# A nanobody against a DUF4377 protein, one variant at a time

A tyrosine sits in a loop just beyond the end of a strand, marking a binding site on the DUF4377 domain-containing protein from Hymenobacteraceae. A nanobody (VHH) was varied against this target, and each variant was compared with the parent, the best design up to that point. All structures and binding outcomes came from prediction, not measurement.

Target sequence: MKNITLVAALILGFSSCKKEALETVETTMHVNYYRQSCQGVGEMKCLLVQEGNQVGSSDWTLFYDRIEGFQYEEGFTYVLRVRVEKVENPPADGSSRKYILLKIISKDEV

Starting nanobody: QWQLVESGGGLVQAGGSLRLSCTASGRSESTYGMGWYRQTAGNEREWVAFISPGGSVNYADSVKGRFTISRDNAKNTVYLQMNSLKPEDTAVYYCARQERDGDRNMVTLYWGQGTPVTVSS

Modelled complex:
Amino acid sequence: MKNITLVAALILGFSSCKKEALETVETTMHVNYYRQSCQGVGEMKCLLVQEGNQVGSSDWTLFYDRIEGFQYEEGFTYVLRVRVEKVENPPADGSSRKYILLKIISKDEV
Amino acid sequence: QWQLVESGGGLVQAGGSLRLSCTASGRSESTYGMGWYRQTAGNEREWVAFISPGGSVNYADSVKGRFTISRDNAKNTVYLQMNSLKPEDTAVYYCARQERDGDRNMVTLYWGQGTPVTVSS
């Protein structure tokens, strides 16, 4: 298990592009203008997200993780471009994915 | 397509009790959790109670000791027994089926249409 490094790493694929190319996926994520109380360790609020075929429907997905680099502000809807990386050996109750903001495609006040 | 139908709401005096029911048509799933949420005018839906596929339960602090969630898998029905009701419990109550994707740390919610509960003082 070498490297943790992600490196500067980005999609520019420079230096050490090892597992990044095989483990990364980019997705477009729609984020709703409010967060939903959700069940977790204690009371918490979750982002509401939609991806793919769910976009535009009345069904939203509770997102229990965080998106690195994203400063959520209530009252705005967002469309984000996000890189999704696999987390090696995640904790038993932890996410096996890591989410990194690549770009805010839109931010619209409600 | 499956649907969730809530029933059992109504008007009740403070201190009284109501039992809400939520029946799912379609898939019968012991692999899904089920929850109750409530919403007052001008606010977001607030989580109230959850029952896991395995039967573990959890409650919001505001209802612990007064509300009990239970499930009858044979009838594909989840119940919320609400005792010692207070005026602040007045809300529209929604049941929700939760589809969990643990790998992505996500839960998709599928809502019923809601059943109103009014607790008068």
């Amino acid at each position: 298990m070498k490297n943790i490094t992600l490196v500067a790493a980005l999609i520019l694929g420079f230096s050490s592009c090892k597992k990044e190319a095989l483990e990364t996926v980019e997705t477009t994520m729609h984020v709703n203008y409010y967060r939903q109380s959700c069940q977790g360790v204690g009371e918490m609020k979750c982002l509401l997200v939609q991806e793919g075929n769910q976009v535009g429907s009345s069904d939203w997905t509770l997102f229990y993780d965080r998106i690195e680099g994203f400063q959520y502000e209530e009252g705005f809807t967002y469309v984000l471009r996000v890189r999704v990386e696999k987390v090696e050996n995640p904790p038993a109750d932890g996410s096996s994915r890591k989410y990194i903001l690549l770009k805010i495609i839109s931010k619209d006040e409600v | 397509q499956w649907q969730l139908v809530e029933s059992g709401g109504g008007l009740v005096q403070a201190g009284g009790s109501l039992r809400l029911s939520c029946t799912a048509s379609g898939r019968s799933e012991s692999t899904y959790g089920m929850g109750w949420y409530r919403q007052t005018a001008g606010n977001e839906r607030e989580w109230v109670a959850f029952i896991s596929p395995g039967g573990s339960v959890n409650y919001a602090d505001s209802v612990k000791g007064r509300f009990t969630i239970s499930r009858d898998n044979a009838k594909n029905t989840v119940y919320l027994q609400m005792n010692s009701l207070k005026p602040e419990d007045t809300a529209v109550y929604y049941c929700a089926r939760q589809e969990r994707d643990g790998d992505r740390n996500m839960v998709t919610l599928y809502w019923g249409q809601g059943t109103p509960v009014t607790v008068s003082s």

Positions are numbered sequentially along each chain, not by an antibody scheme, and all mutations were in the binder.

In the starting model, the binder's CDR3 lay along the target like an added strand: N105, V107 and L109 paired their backbones with target Y64, L62 and W60, respectively. Binder R104 formed a salt bridge with target E51. In a second patch, framework residues R45 and W47 and CDR2 residue F50 met target Q36, S37 and Q39.

## 1. Positions 103 and 107

Two CDR3 mutations, D to R at position 103 and V to N at position 107, ranked far worse than the parent. D103 had made a backbone hydrogen bond with target S96, and V107 had rested against target L62 and Y64. The variant could not be placed reliably. Either the charge reversal or the loss of a nonpolar side chain may have been responsible.

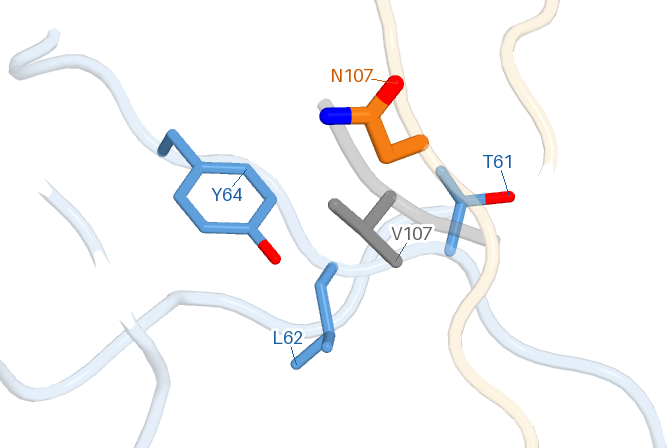
V to N at position 107, with the old side chain in gray, the new one in orange, and target T61, L62 and Y64 in blue. Dashes in these pictures mark polar contacts in a single prediction; the text goes by what most predictions agree on, which may be fewer bonds.

## 2. Position 105

N to S at position 105, in CDR3, underperformed in silico. The asparagine had both paired with the backbone of target Y64 and leaned against that residue. Serine is shorter and may have filled the space less well, though its model was too uncertain to tell.

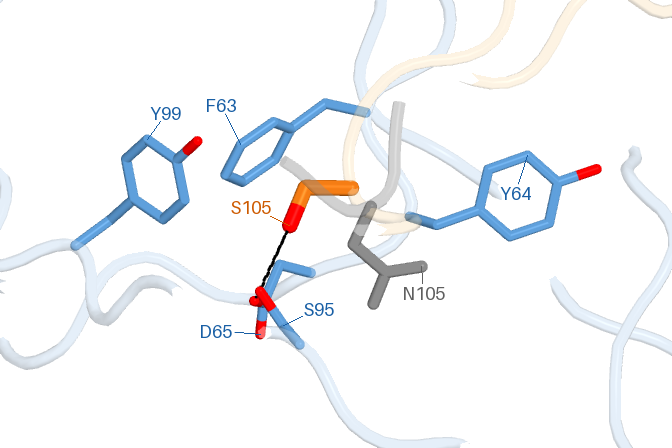
N to S at position 105, with target Y64, D65 and S95.

## 3. Positions 29 and 107

E to I at position 29 in CDR1, with V to T at position 107, ranked far better and became the parent. Position 29 had no stable target contact before or after. Threonine, branched like valine, kept the contacts with target L62 and Y64, while binder N105 gained a hydrogen bond and packing with target D65. Neither mutation could be credited separately.

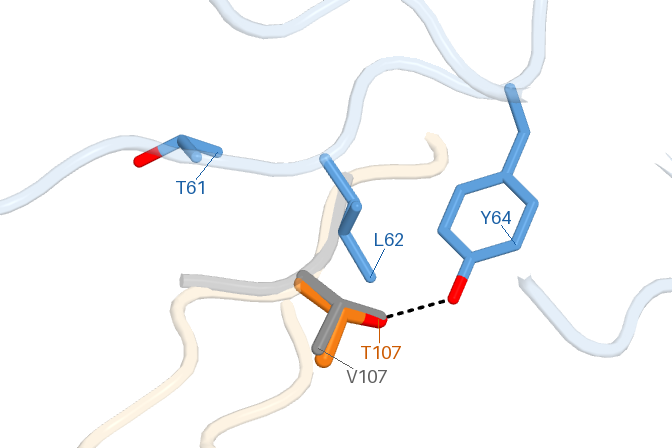
V to T at position 107, with target T61, L62 and Y64.

## 4. Positions 101 and 105

In CDR3, D to R at position 101 plus N to S at position 105 was predicted to be strongly deleterious. D101 had lacked a steady partner, whereas N105 had engaged target Y64, D65 and S95. No dependable complex emerged, but variant 2 made serine the likelier cause.

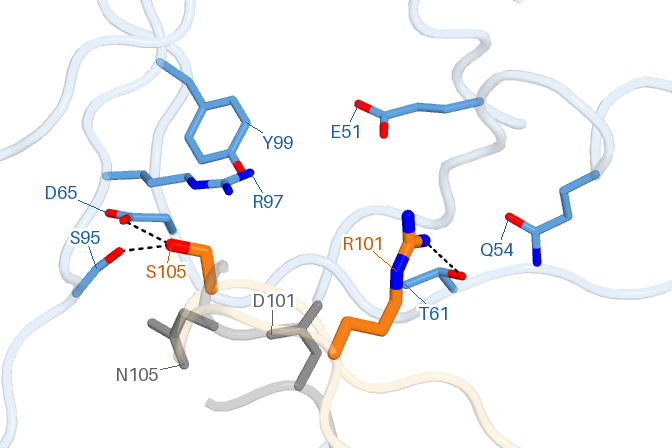
D to R at position 101 and N to S at position 105, with target residues including T61, D65 and S95.

## 5. Positions 98 and 107

Q to H at position 98 and T to V at position 107, both in CDR3, outperformed the parent in silico and were carried forward. Neither residue at 98 held a target contact, and valine made the same contacts as threonine. A like-charge approach between binder E46 and target E43 disappeared, but so did some packing, leaving no clear explanation. With valine restored, the advantage over the start evidently did not require threonine.

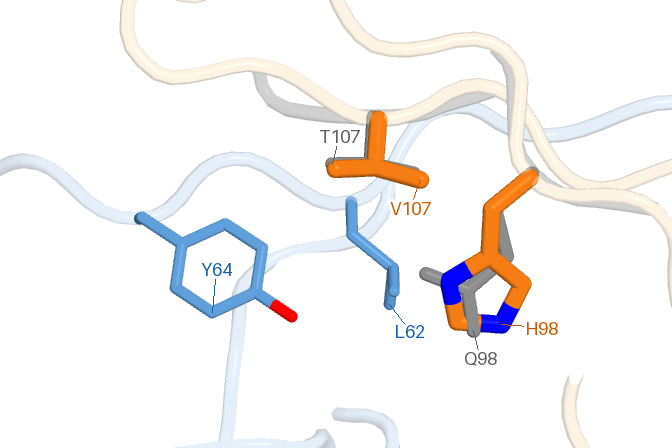
Q to H at position 98 and T to V at position 107, with target L62 and Y64 and the old binder superimposed on the new pose.

## 6. Positions 57 and 105

Combining V to T at position 57 in CDR2 with N to S at position 105 ranked far worse. Position 57 made no lasting contact in either form. S105 kept the backbone pairing with target Y64 and hydrogen-bonded to target D65 and S95, but binder R104 lost its bonds to target E51 and Y99. Serine may have satisfied its own partners while displacing its neighbor.

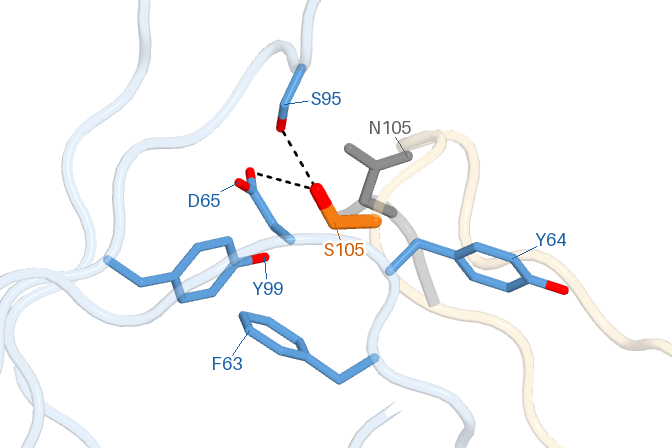
N to S at position 105, with target Y64, D65, S95 and Y99.

## 7. Positions 105 and 107

N to T at position 105 with V to L at position 107 underperformed by a wide margin in silico. Both original residues had lain against target Y64. Threonine adds a branch beside the backbone and leucine moves one farther out, so either could have spoiled that fit, although the model gave no trustworthy arrangement.

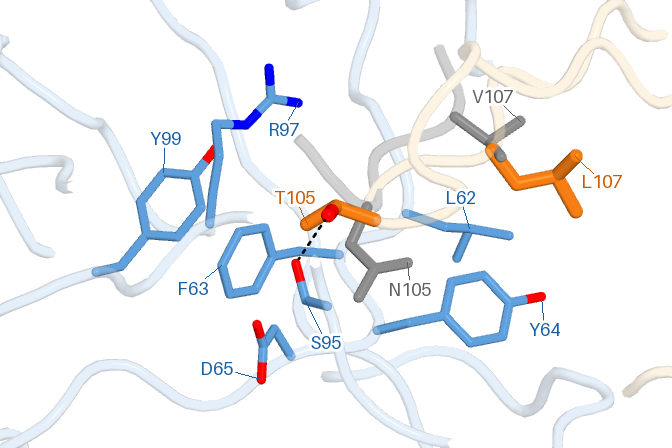
N to T at position 105 and V to L at position 107, with target L62, Y64 and D65.

## 8. Position 105

Alone in the current parent, N to S at position 105 ranked far worse. Serine again bonded to target D65 and S95, and binder R104 again let go of target E51 and Y99. Binder V107 also lost its packing against target L62. Serine was therefore enough to produce a drop like that in variant 6, probably by shifting the loop.

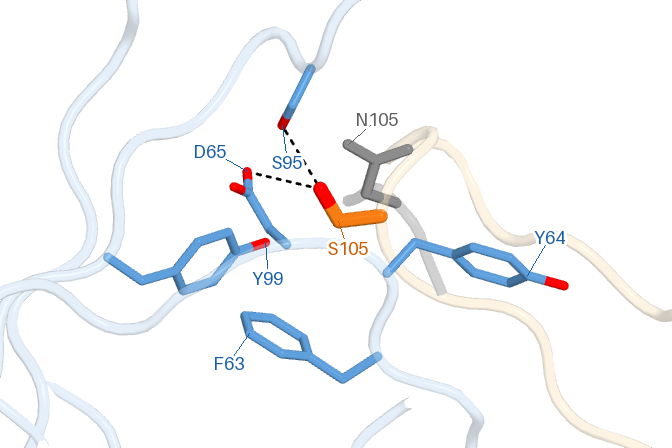
N to S at position 105, with target F63, Y64, D65 and S95.

## 9. Position 101

D to R at position 101 was predicted to be neutral, and the parent was retained. The arginine only grazed target T61. Binder D103 gained a salt bridge with target R97 while binder R104 lost its bond to target Y99, changes that may have offset each other. This further implicated serine in variant 4.

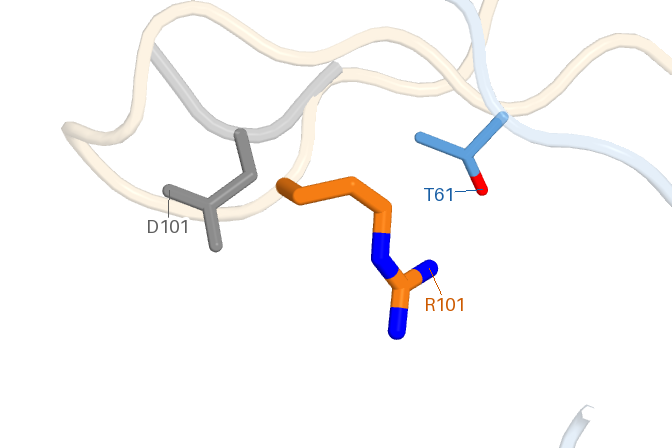
D to R at position 101, with target T61.

## 10. Position 107

V to W at position 107 ranked far below the parent. Valine had paired with the backbone of target L62 while nestling against target L62 and Y64. Tryptophan yielded no reliable binding geometry; its large ring system plausibly kept the two backbones apart.

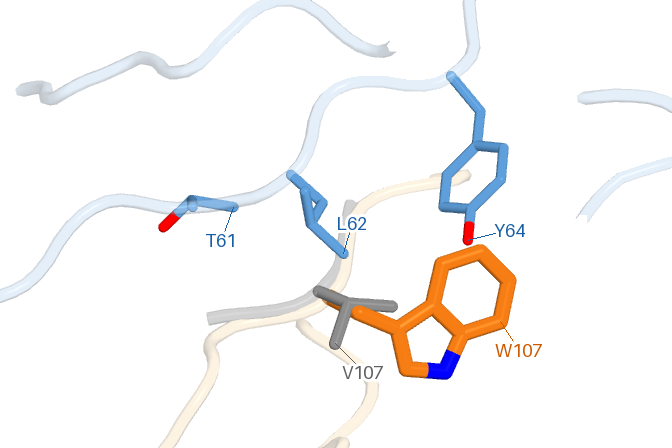
V to W at position 107, with target T61, L62 and Y64.

## 11. Positions 109 and 110

At the end of CDR3, L to Y at position 109 and Y to W at position 110 were together predicted to be highly deleterious. L109 had paired with target W60 and touched target L62, and Y110 had rested on target D59. The new contacts could not be assigned, but added bulk may have crowded this end of the pairing.

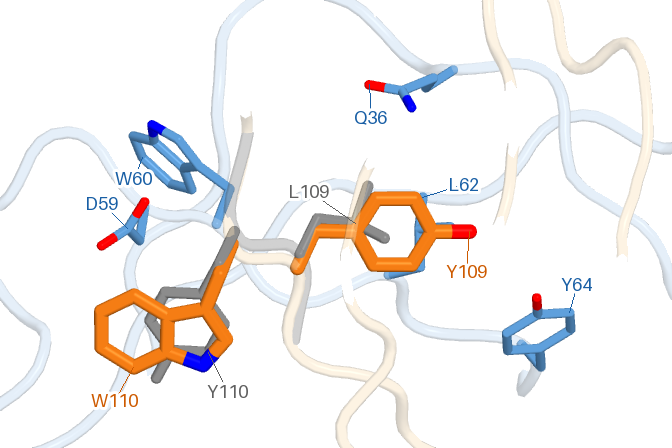
L to Y at position 109 and Y to W at position 110, with target D59, W60 and L62.

## 12. Positions 103 and 106

D to Y at position 103 with M to K at position 106, both in CDR3, greatly underperformed in silico. Y103 still bonded to target S96 and added packing with target R97. K106 kept methionine's contacts with target T61 and F63 but formed a salt bridge with target E51, while binder R104 lost its bonds to target E51 and Y99. Lysine may have competed with the arginine, though the tyrosine could also have contributed.

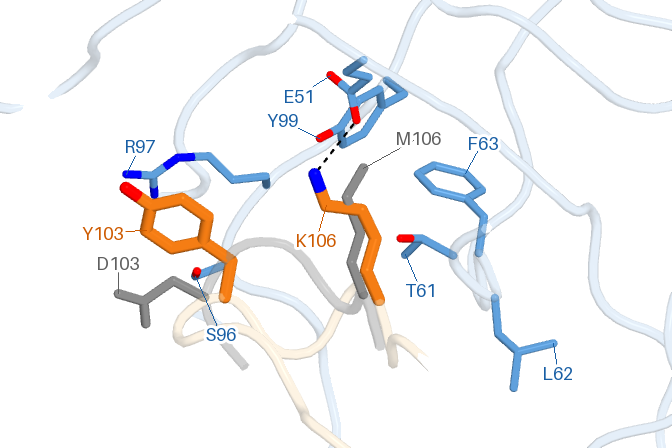
D to Y at position 103 and M to K at position 106, with target E51, F63, S96 and R97.

## 13. Positions 107 and 108

V to I at position 107 and T to S at position 108, adjacent in CDR3, ranked far worse. V107 had fitted against target L62 and Y64, and T108 had hydrogen-bonded to target T61. One side chain gained a carbon and the other lost one, yet the binder's placement became uncertain, suggesting little tolerance for altered shape at one or both positions.

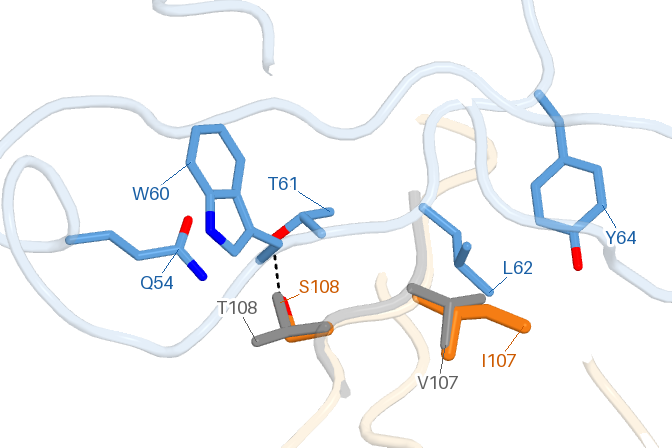
V to I at position 107 and T to S at position 108, with target T61, L62 and Y64.

## 14. Position 50

F to Q at position 50, in CDR2, was predicted to be beneficial and entered the parent. Both side chains lay against target Q39, and a flexible amide may suit that polar neighbor better than a phenyl ring. Binder W47 and M106 gained packing with target E43 and Y99, respectively, although binder N105 lost its packing with target Y64.

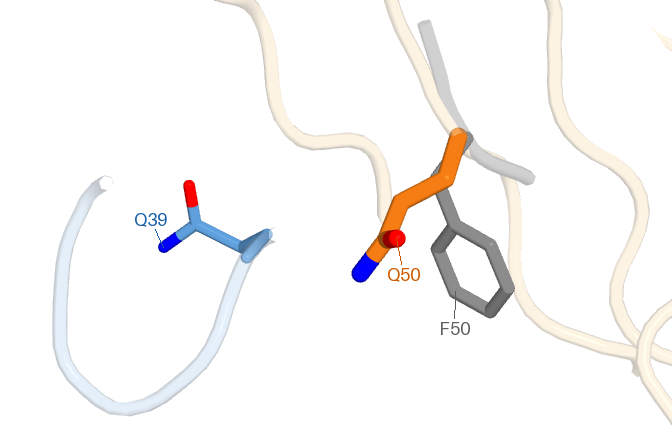
F to Q at position 50, with target Q39.

## 15. Positions 105 and 107

A variant carrying N to L at position 105 and V to H at position 107 ranked far worse. Both backbone pairings survived, but leucine could not supply asparagine's hydrogen bond to target D65. Histidine bonded to target Y64 while giving up packing against target L62, and binder R104 lost its bond to target Y99. The new bond apparently did not repay these losses.

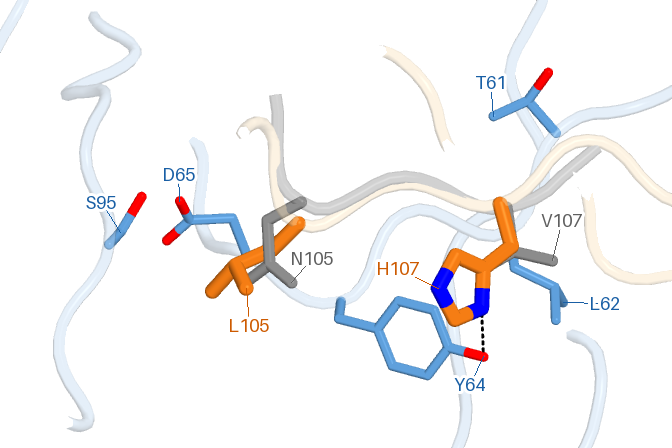
N to L at position 105 and V to H at position 107, with target L62, Y64 and D65.

## 16. Positions 105 and 109

N to K at position 105 with L to Q at position 109 was predicted to be strongly deleterious. Lysine lost the hydrogen bond to target D65 and formed no salt bridge in its place. Q109 gave up backbone pairing with target W60 and bonded to target Q36, which lost its link to binder R45. The pair thus seemed to disturb both patches.

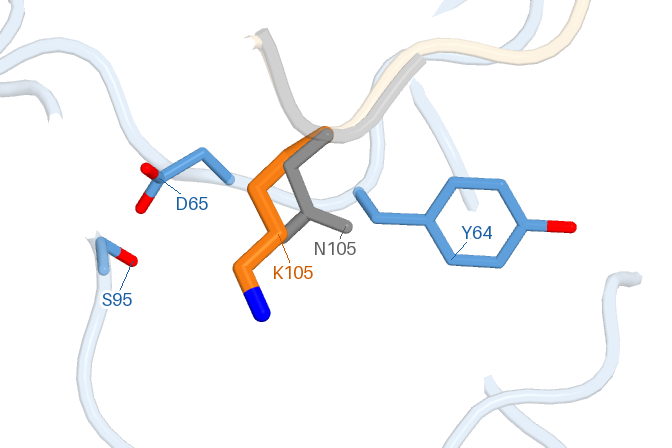
N to K at position 105, with target Y64, D65 and S95.

## 17. Positions 103 and 104

In CDR3, D to G at position 103 plus R to I at position 104 underperformed severely in silico. The original residues had bonded to target S96, E51 and Y99. The new model was unreliable, but isoleucine cannot form a salt bridge, and glycine may have loosened the loop.

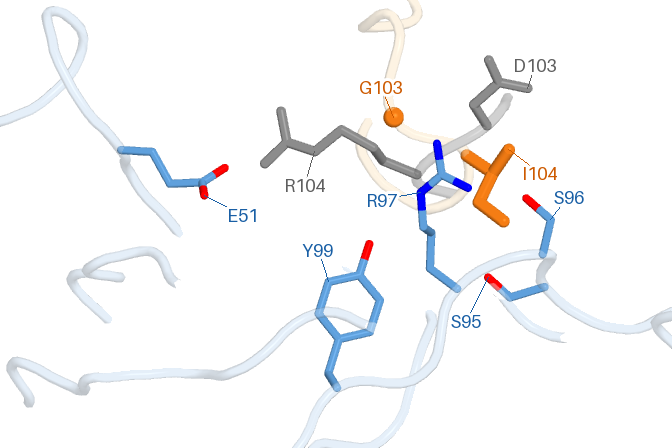
D to G at position 103 and R to I at position 104, superimposed on the parent's pose, with target E51, S96 and Y99.

## 18. Position 104

R to K at position 104 ranked worse. Lysine preserved the backbone hydrogen bond with target Y99 but not the salt bridge with target E51, and binder N105 lost its bond to target D65. Positive charge alone seemed insufficient without arginine's longer reach and broad guanidinium group.

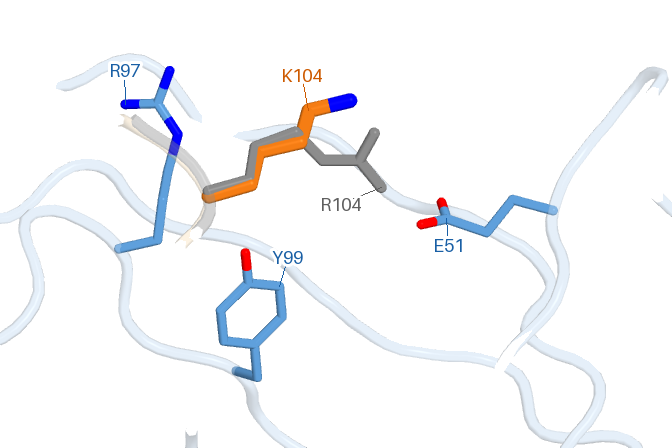
R to K at position 104, with target E51, R97 and Y99.

## 19. Position 106

M to W at position 106 was predicted to be highly deleterious. Tryptophan retained methionine's contacts with target T61, F63 and Y99 and also reached target M29, V49 and E51. However, binder N105 lost its bonds to target Y64 and D65, and binder R104 its bond to target Y99. Accommodating the ring probably pushed the adjoining backbone out of place.

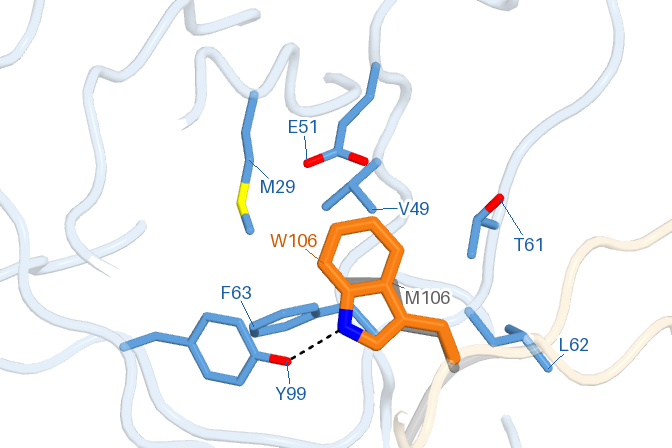
M to W at position 106, with target M29, V49, E51, F63 and Y99.

## The best design and what the predictions favored

Variant 14 was the best overall, ranking far better than the start with a confidently predicted interface. It carried E to I at position 29, Q to H at position 98 and F to Q at position 50.

Final nanobody: QWQLVESGGGLVQAGGSLRLSCTASGRSISTYGMGWYRQTAGNEREWVAQISPGGSVNYADSVKGRFTISRDNAKNTVYLQMNSLKPEDTAVYYCARHERDGDRNMVTLYWGQGTPVTVSS

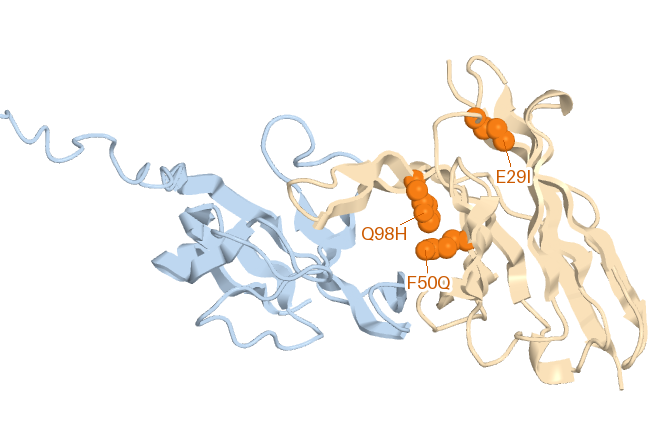
The final complex, with the target in pale blue, the binder in pale orange and side chains that differ from the start as orange spheres.

The predictions favored a CDR3 whose positions 105, 107 and 109 paired with the backbone of target Y64, L62 and W60. Along that stretch they preferred arginine at 104 for target E51, asparagine at 105 for target D65, flexible methionine at 106 against target T61, F63 and Y99, and a compact branched residue, valine or threonine, at 107. Binder D103, T108, L109 and Y110 completed this patch, though they were changed only in pairs and their individual requirements remained uncertain.

In the second patch, binder R45 and W47, never varied, held target Q36 and S37, and glutamine was preferred to phenylalanine at 50 beside target Q39. Binder I29 and H98 accompanied gains that direct contacts did not explain.

The predictions disfavored tryptophan at 106 or 107, serine at 105 and lysine at 104. Extra contacts repeatedly failed to help when they came at the expense of the backbone pairing or the arginine's salt bridge.